TusB is a bacterial protein, one subunit of the TusBCD sulfurtransferase complex, which relays sulfur for tRNA modification. The binder is a nanobody, a single antibody domain that reaches its target mainly through three loops, CDR1, CDR2 and CDR3. All structures here are computer models, and each verdict on binding was derived from those modelled interfaces, not from an experiment.

Target, TusB: MTMANLYLIDRPFADSALGLLKQDGDAEVVLIQDGVYLGNGASLGKAKRVYAVKRDVERRGLGGFVGKSVQLIDYPELVDILFANKVLNFA

Starting nanobody: QVQLVESGGGLVQAGGSLRLSCAASGYTGSFLLVGWFRQAPGKEREGVAAMSDTLGFTLYADSVKGRFTISRDKGKNTVYLQMDSLKPEDTATYYCAALLNRPGLPNPAQWGQGTQVTVSS

Predicted starting complex, target first:
């Protein structure tokens, strides 16, 4: 009830997620797979916290691309985050 | 209402095997993420294994690698934990957890009530 929405985003469904993020000032975001291309972006708007899966960033050569405020996480961290939050799946 | 129910726990001697099952009732879709956790008395709950076909990974705690295998039946909403070469240190209540695959909808994790595994030496 009091948990913020956590938006799990991959590229094919990203437009739907971005529309909702504009109106969600408490939103947290996890970028996975091709969704990590959003990681340099003002398009994430008011997101309170942004994570990106480290492997997905590295496999795409995006280490210098993602913003400084984006926290890179491994899979164990991803699992913990997903089970601890109210997830909206756009992946 | 979706409920997760664990089964397959019991008493087993060290070196033995057990297979835990986790069945979802009230849901016929896929899982975004499934996992097994365990908690021994006086200890914090810890992750044991997790998998996601959608997200493309399978994980194990270091303490169970090579001995435990998480899997699922693609034709049914049942998740398994095969536990081989069991040790007394594996004694705990085992819980399954899942995130349902409900695109675009708020989706908090579902947790089972647990099944006891006791490994005697």
């Amino acid at each position: 009830m009091t948990m913020a929405n956590l938006y799990l985003i991959d590229r094919p469904f990203a437009d739907s997620a971005l529309g909702l993020l504009k109106q969600d000032g408490d939103a947290e975001v996890v970028l996975i797979q091709d969704g990590v291309y959003l990681g340099n972006g003002a398009s994430l708007g008011k997101a309170k916290r942004v994570y990106a899966v480290k492997r997905d960033v590295e496999r795409r050569g995006l280490g210098g691309f993602v913003g400084k405020s984006v926290q890179l996480i491994d899979y164990p961290e991803l699992v913990d985050i997903l089970f601890a939050n109210k997830v909206l799946n756009f992946a | 209402q979706v409920q997760l129910v664990e089964s397959g726990g019991g008493l087993v001697q060290a070196g033995g095997s057990l297979r835990l099952s986790c069945a979802a009732s009230g849901y016929t879709g896929s899982f975004l993420l499934v996992g097994w956790f365990r908690q021994a008395p006086g200890k914090e709950r810890e992750g044991v294994a997790a998998m996601s076909d959608t997200l493309g990974f399978t994980l194990y705690a270091d303490s169970v690698k090579g001995r435990f295998t998480i899997s699922r039946d693609k034709g049914k909403n049942t998740v398994y934990l095969q536990m081989d070469s069991l040790k007394p240190e594996d004694t705990a209540t085992y819980y399954c957890a899942a995130l349902l695959n409900r695109p675009g909808l708020p989706n908090p994790a579902q947790w089972g009530q647990g099944t006891q595994v006791t490994v005697s030496s």

Numbering is sequential along each chain. The site on TusB is largely greasy. Helical residues Tyr75, Pro76, Leu78, Val79, Leu82 and Phe83 lie beside strand residues Leu8, Ile32, Val87, Leu88, Asn89 and Phe90, with Met3, Gln33, Asn85, Lys86 and Ala91 in loops. In the starting model, the nanobody covered this surface with Leu32 and Leu33 from CDR1, Leu55, Phe57 and Leu59 from CDR2, and a long CDR3. Backbone hydrogen bonds joined its Gly104 and Asn107 to the target's Asn89 and Val87. Each trial below changed the baseline, meaning the best design so far.

## Trial 1: Phe57Leu + Asn107Gln

This trial combined Phe57Leu in CDR2 with Asn107Gln in CDR3. The pair is expected to enhance affinity, and it became the new baseline. Phe57 had rested on the target's Tyr75, Leu78 and Val79; Leu57 kept Tyr75 and Val79 but gave up Leu78. Gln107 preserved the backbone hydrogen bond to Val87. The contacts do not show where the gain came from, and the two mutations were not separated.

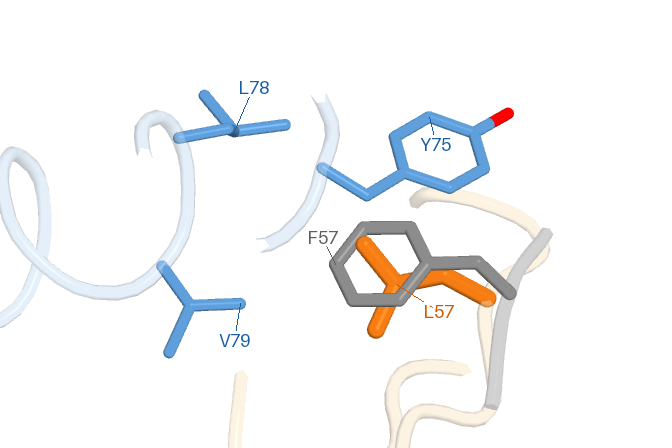
Phe57Leu near the target's Tyr75, Leu78 and Val79, with the old side chain in gray, the new one in orange and target residues in blue. Here and below, any dashes link polar atoms that lie close in one sampled model; the text counts only contacts that most of the models share.

## Trial 2: Leu59Arg + Leu99Ile + Pro108Tyr

Here Leu59Arg in CDR2 joined Leu99Ile and Pro108Tyr in CDR3. The triple mutant is predicted to bind better and replaced the baseline. Tyr108 gained contact with the target's Met3 and Lys86, which Pro108 had scarcely reached, perhaps because its side chain is larger. Arg59 kept Pro76 and Val79 but lost Tyr75, while Ile99 kept Leu82 and Phe83 but lost Val87. Which change mattered most is unknown.

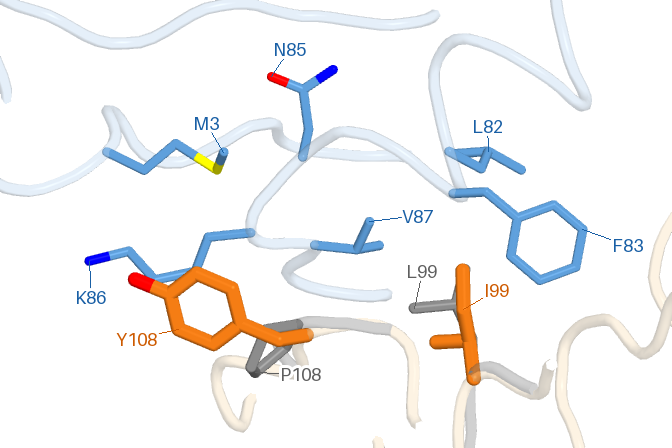
Leu99Ile and Pro108Tyr near the target's Met3, Leu82, Phe83, Asn85, Lys86 and Val87.

## Trial 3: Val34Met + Arg59Leu + Ile99Leu

Val34Met in CDR1 was tested with Arg59Leu and Ile99Leu, which restored two starting residues. Predicted binding was essentially unchanged, so the baseline stayed. Met34, like Val34, only grazed the target's Phe83. Leu59 recovered Tyr75 and gave up Val79; Leu99 recovered Val87. A backbone hydrogen bond from the nanobody's Thr54 to Gln33 also appeared. These extra contacts brought no predicted benefit.

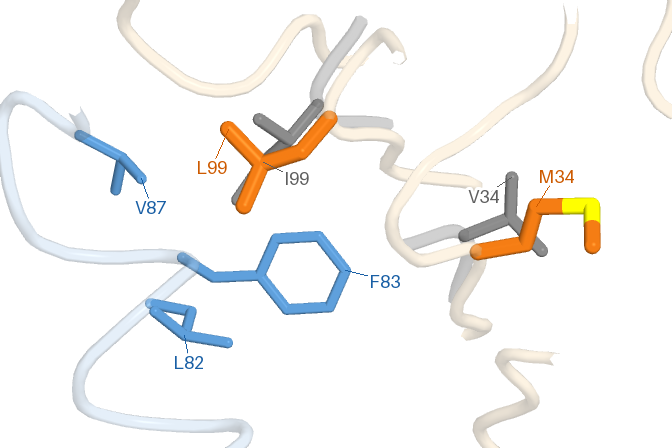
Val34Met and Ile99Leu near the target's Leu82, Phe83 and Val87.

## Trial 4: Leu32Asn + Gly56Met + Gly104Met

This trial placed Leu32Asn in CDR1, Gly56Met in CDR2 and Gly104Met in CDR3. Predicted binding was greatly reduced, and the baseline was kept. Leu32 had lain against the target's Leu8 and Asn89; Asn32 retained only a hydrogen bond to Asn89. Met104 kept the backbone bond to Asn89 and even added contact with Phe90, but Leu57 lost Val79. One likely factor is that polar Asn32 cannot replace leucine's greasy contact with Leu8.

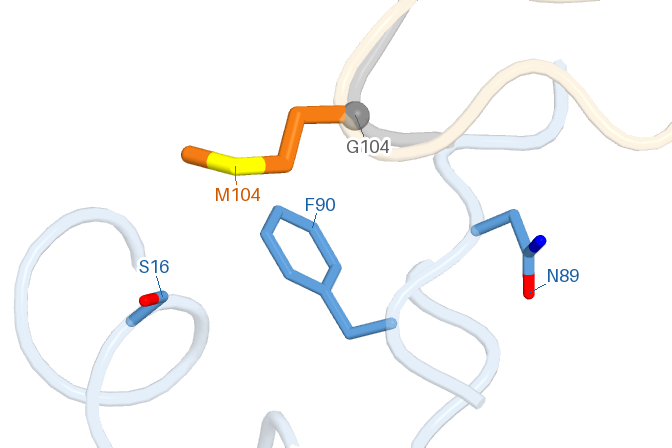
Gly104Met near the target's Ser16, Asn89 and Phe90.

## Trial 5: Pro103Asn + Gln107Val

Both mutations, Pro103Asn and Gln107Val, were in CDR3. The design is predicted to bind far worse, so it was not carried forward. Gln107 had supplied a backbone hydrogen bond to the target's Val87, whereas Val107 had no steady contact at all. Asn103 lost the slight touch Pro103 had made on Asn89, and Arg59 came away from Pro76. The lost backbone bond probably contributed, though the pair was not separated.

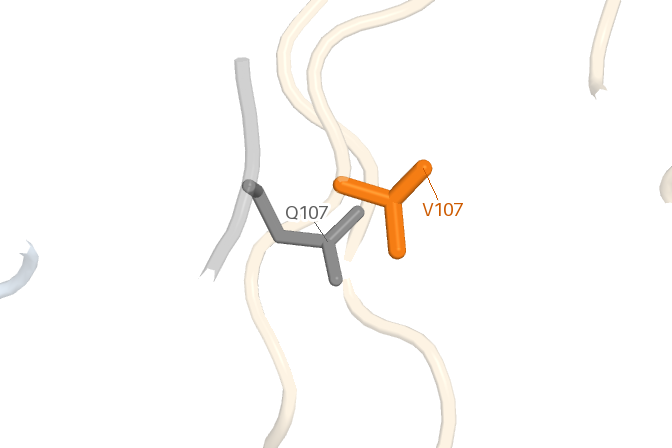
Gln107Val, with the old binder laid onto the new pose; no target residue is close enough to be drawn.

## Trial 6: Gln107Trp + Tyr108Gln

Two neighbors in CDR3 changed together: Gln107Trp and Tyr108Gln. This combination is expected to reduce affinity sharply, and the baseline stood. Trp107 kept the backbone bond to the target's Val87, so that bond alone was not enough. Gln108 still touched Lys86 but lost Met3, and Leu32 lost Asn89. Swapping an aromatic side chain for a polar one may have weakened the contact with greasy Met3.

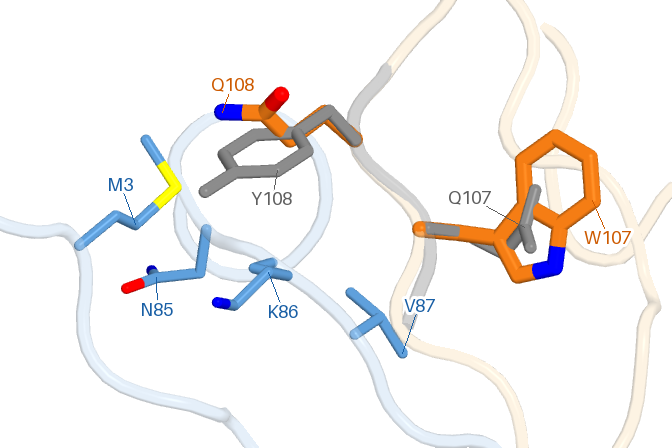
Gln107Trp and Tyr108Gln near the target's Met3, Asn85, Lys86 and Val87.

## Trial 7: Leu32His + Leu33Trp + Arg59Lys

Leu32His and Leu33Trp altered CDR1, while Arg59Lys altered CDR2. Predicted binding was much worse, and none of the three was kept. His32 still met the target's Leu8 and Asn89, and Trp33 still met Val79, Leu82 and Phe83. Lys59 exchanged Pro76 and Val79 for Tyr75. Elsewhere, Leu57 lost Val79 and the nanobody's Asn101 lost its hydrogen bond to Asn89. Bulky Trp33 may have disturbed its surroundings, but the trial cannot confirm it.

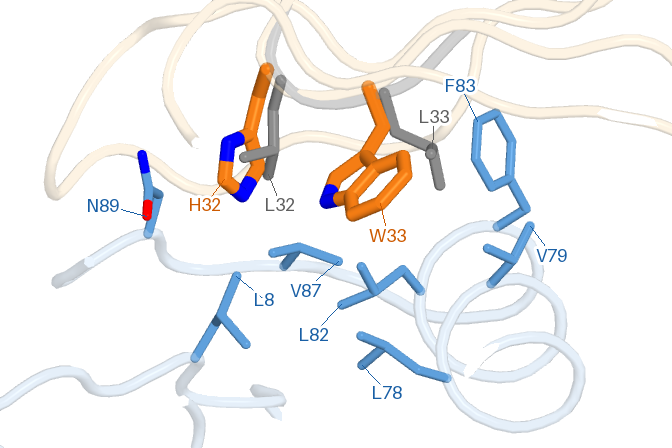
Leu32His and Leu33Trp near the target's Leu8, Leu78, Val79, Leu82, Phe83, Val87 and Asn89.

## Trial 8: Gly56Lys + Gln107Trp

Gly56Lys in CDR2 was paired with Gln107Trp, seen earlier with a different partner. The pair is predicted to bind far worse, leaving the baseline in place. Lys56 only brushed the target's Gln33 and Tyr75, and Trp107 again held the backbone bond to Val87. The listed contacts do not account for so large a drop.

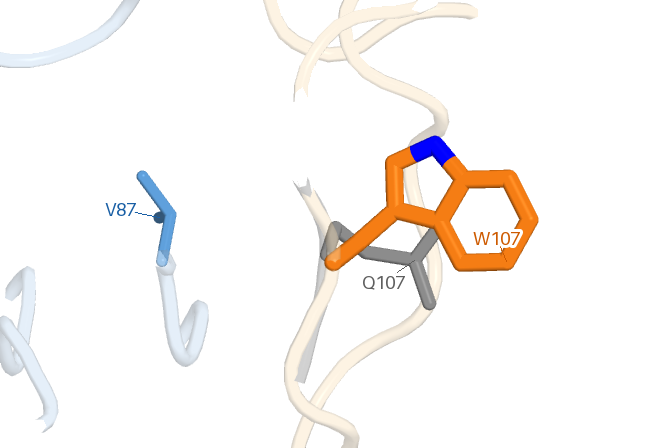
Gln107Trp near the target's Val87.

## Trial 9: Leu32Phe + Ile99Lys

Leu32Phe in CDR1 accompanied Ile99Lys in CDR3. A large loss of affinity is expected, so the baseline was retained. Phe32 kept the target's Leu8 and Asn89. Lys99 stayed against Leu82 and Phe83 and gained hydrogen bonds to the backbone of Leu82 and Asn85, yet Asn101 lost its bond to Asn89. A likely cost is placing a charged side chain where Ile99 had met a greasy surface.

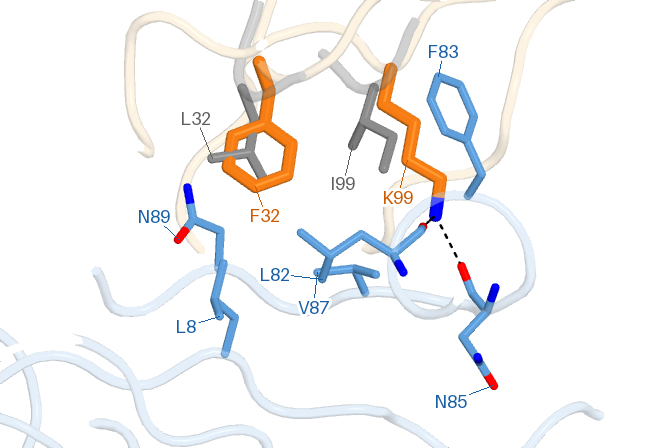
Leu32Phe and Ile99Lys near the target's Leu8, Leu82, Phe83, Asn85, Val87 and Asn89.

## Trial 10: Arg59Leu + Tyr108Leu

Arg59Leu returned CDR2 to its starting residue, and Tyr108Leu changed CDR3. Together they are predicted to bind better, and both entered the new baseline. Leu59 regained the target's Tyr75 and kept Pro76, though not Val79. Leu108 held the same partners as Tyr108, Met3 and Lys86. Leucine's greasy character suits Tyr75 and Met3, but the contacts do not say which mutation helped.

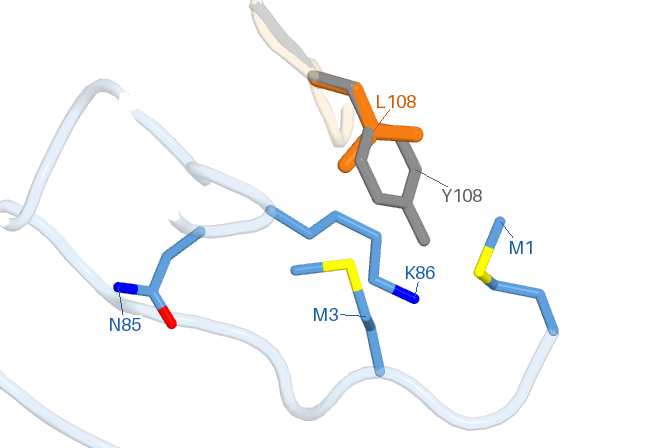
Tyr108Leu near the target's Met1, Met3, Asn85 and Lys86.

## Trial 11: Leu32Phe + Leu105Ser + Leu108Tyr

Leu32Phe returned, now with two CDR3 mutations, Leu105Ser and Leu108Tyr. Predicted binding was greatly reduced, and the baseline did not move. Tyr108 added Asn85 to its contacts with the target's Met3 and Lys86, while Ser105, like Leu105, merely grazed Val87 and Leu88. Losses came elsewhere: Leu55 left Leu8, and Asn101 lost its hydrogen bond to Asn89. The larger Phe32 may have crowded this area.

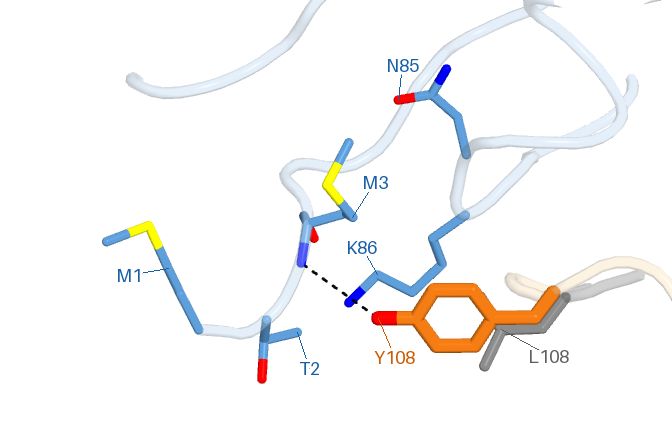
Leu108Tyr near the target's Met1, Thr2, Met3, Asn85 and Lys86.

## Trial 12: Leu32Phe + Leu57Met + Leu105Ala

This time Leu32Phe came with Leu57Met in CDR2 and Leu105Ala in CDR3. The triple mutant is predicted to bind much worse and was set aside. All three new side chains kept the target partners of the old ones, including Tyr75 and Val79 for Met57. The visible loss was again Leu55's contact with Leu8. That fits crowding by Phe32, without proving it.

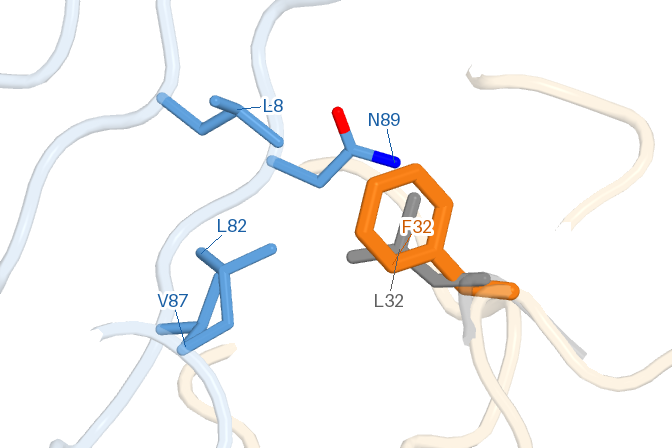
Leu32Phe near the target's Leu8, Leu82, Val87 and Asn89.

## Trial 13: Leu32Phe + Pro106Ala

Leu32Phe was next joined by Pro106Ala in CDR3. Affinity is expected to fall steeply, and the baseline remained. Ala106 still rested on the target's Lys86 and Leu88, and Phe32 on Leu8 and Asn89. Leu55 lost Leu8, however, and Asn101 lost its bond to Asn89. Alanine's smaller side chain may also have filled less space, but the two effects cannot be separated.

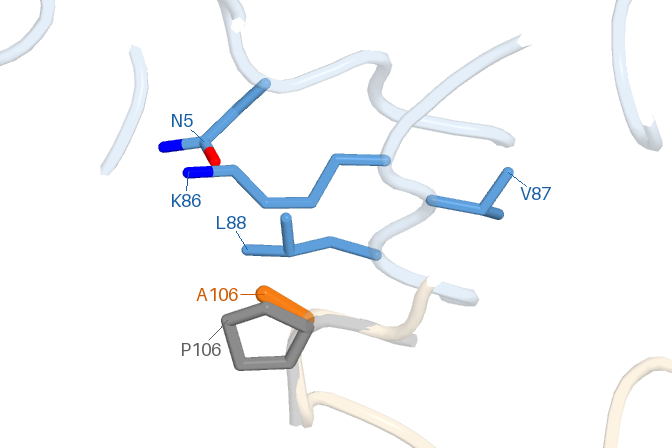
Pro106Ala near the target's Asn5, Lys86, Val87 and Leu88.

## Trial 14: Ala97Tyr + Ile99Glu

Two CDR3 positions facing the target's helix changed: Ala97Tyr and Ile99Glu. The design is predicted to bind far worse, and the baseline was kept. Ala97 had sat on Phe83, and Ile99 on Leu82 and Phe83; afterward, neither new side chain could be placed reliably, so its contacts are unknown. Negatively charged Glu99 is a poor match for that greasy patch, which may be part of the reason.

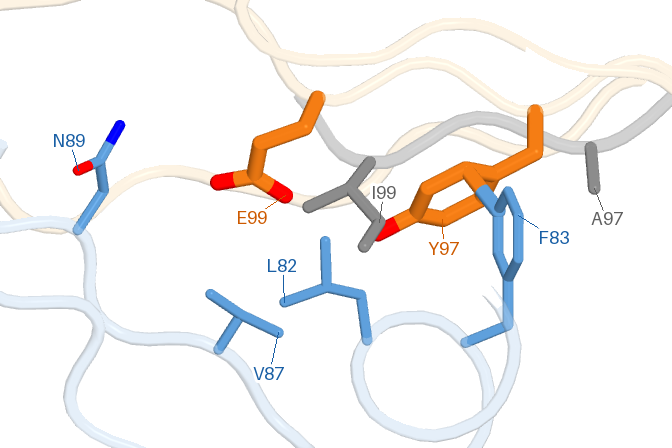
Ala97Tyr and Ile99Glu near the target's Leu82, Phe83, Val87 and Asn89.

## Trial 15: Leu32Gly + Leu55Met

Leu32Gly in CDR1 was combined with Leu55Met in CDR2. Predicted binding dropped heavily, so neither was adopted. Gly32 lost the contacts Leu32 had made with the target's Leu8 and Asn89, as expected without a side chain. Met55 kept Leu8 but traded Leu78 for Ile32. Leu57 also lost Val79, and Leu59 lost Pro76.

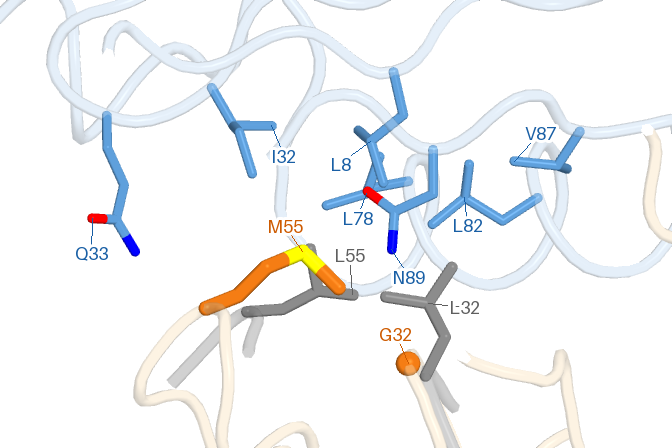
Leu32Gly and Leu55Met near the target's Leu8, Ile32, Gln33, Leu78, Leu82, Val87 and Asn89.

## Trial 16: Pro106Ile + Leu108Val

The last trial put Pro106Ile and Leu108Val into CDR3. The pair is predicted to bind worse, though the drop was smaller than in the other losing trials. Ile106 kept the target's Lys86 and Leu88, and Val108 kept Met3 and Lys86. Valine's shorter side chain may cover Met3 less well, but the contacts themselves reveal no clear cause.

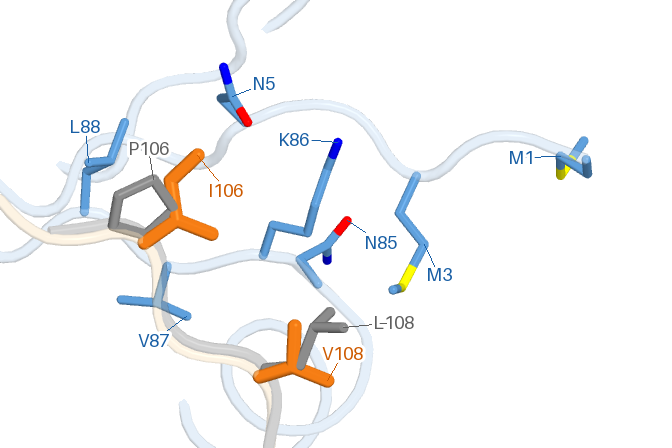
Pro106Ile and Leu108Val near the target's Met1, Met3, Asn5, Lys86, Val87 and Leu88.

## The final design

The best design was the baseline set in trial 10. It differs from the start by Phe57Leu, Leu99Ile, Asn107Gln and Pro108Leu, and is predicted to bind far better than the starting nanobody.

Final nanobody: QVQLVESGGGLVQAGGSLRLSCAASGYTGSFLLVGWFRQAPGKEREGVAAMSDTLGLTLYADSVKGRFTISRDKGKNTVYLQMDSLKPEDTATYYCAAILNRPGLPQLAQWGQGTQVTVSS

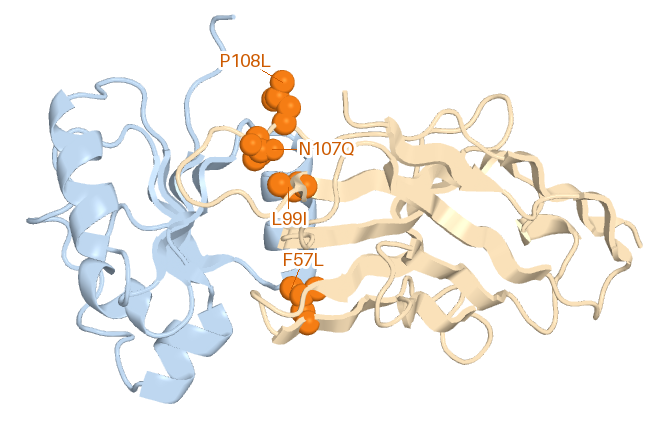
The whole final complex, with the target in pale blue, the binder in pale orange and the side chains that differ from the start as orange spheres.

## What this target wants from a binder

The predictions favor a greasy surface with a few well-kept hydrogen bonds. At position 32, leucine touching the target's Leu8 and Asn89 was never bettered: Asn, His, Gly and Phe all appeared only in much weaker designs, Phe four times with different partners. Leu33, Leu55, Leu57 and Leu59 extend the greasy contact across the helix and Leu8. Position 59 is more tolerant, since Arg also featured in a winning design.

In CDR3, Leu or Ile suits position 99, against Leu82 and Phe83; the charged Lys and Glu came only with large losses. Small Ala97 also fits beside Phe83. Pro106 is best left alone, on present evidence, and Leu at 108 is favored over Val and Gln, although Tyr served well for a time.

Backbone hydrogen bonds from Gly104 to Asn89 and from position 107 to Val87 are worth preserving. At 107, the polar Asn and Gln fared well, whereas Val and Trp did not, even though Trp kept the bond. Asn101's bond to Asn89 also deserves protection. Because every trial changed several residues, these remain leanings to test one mutation at a time.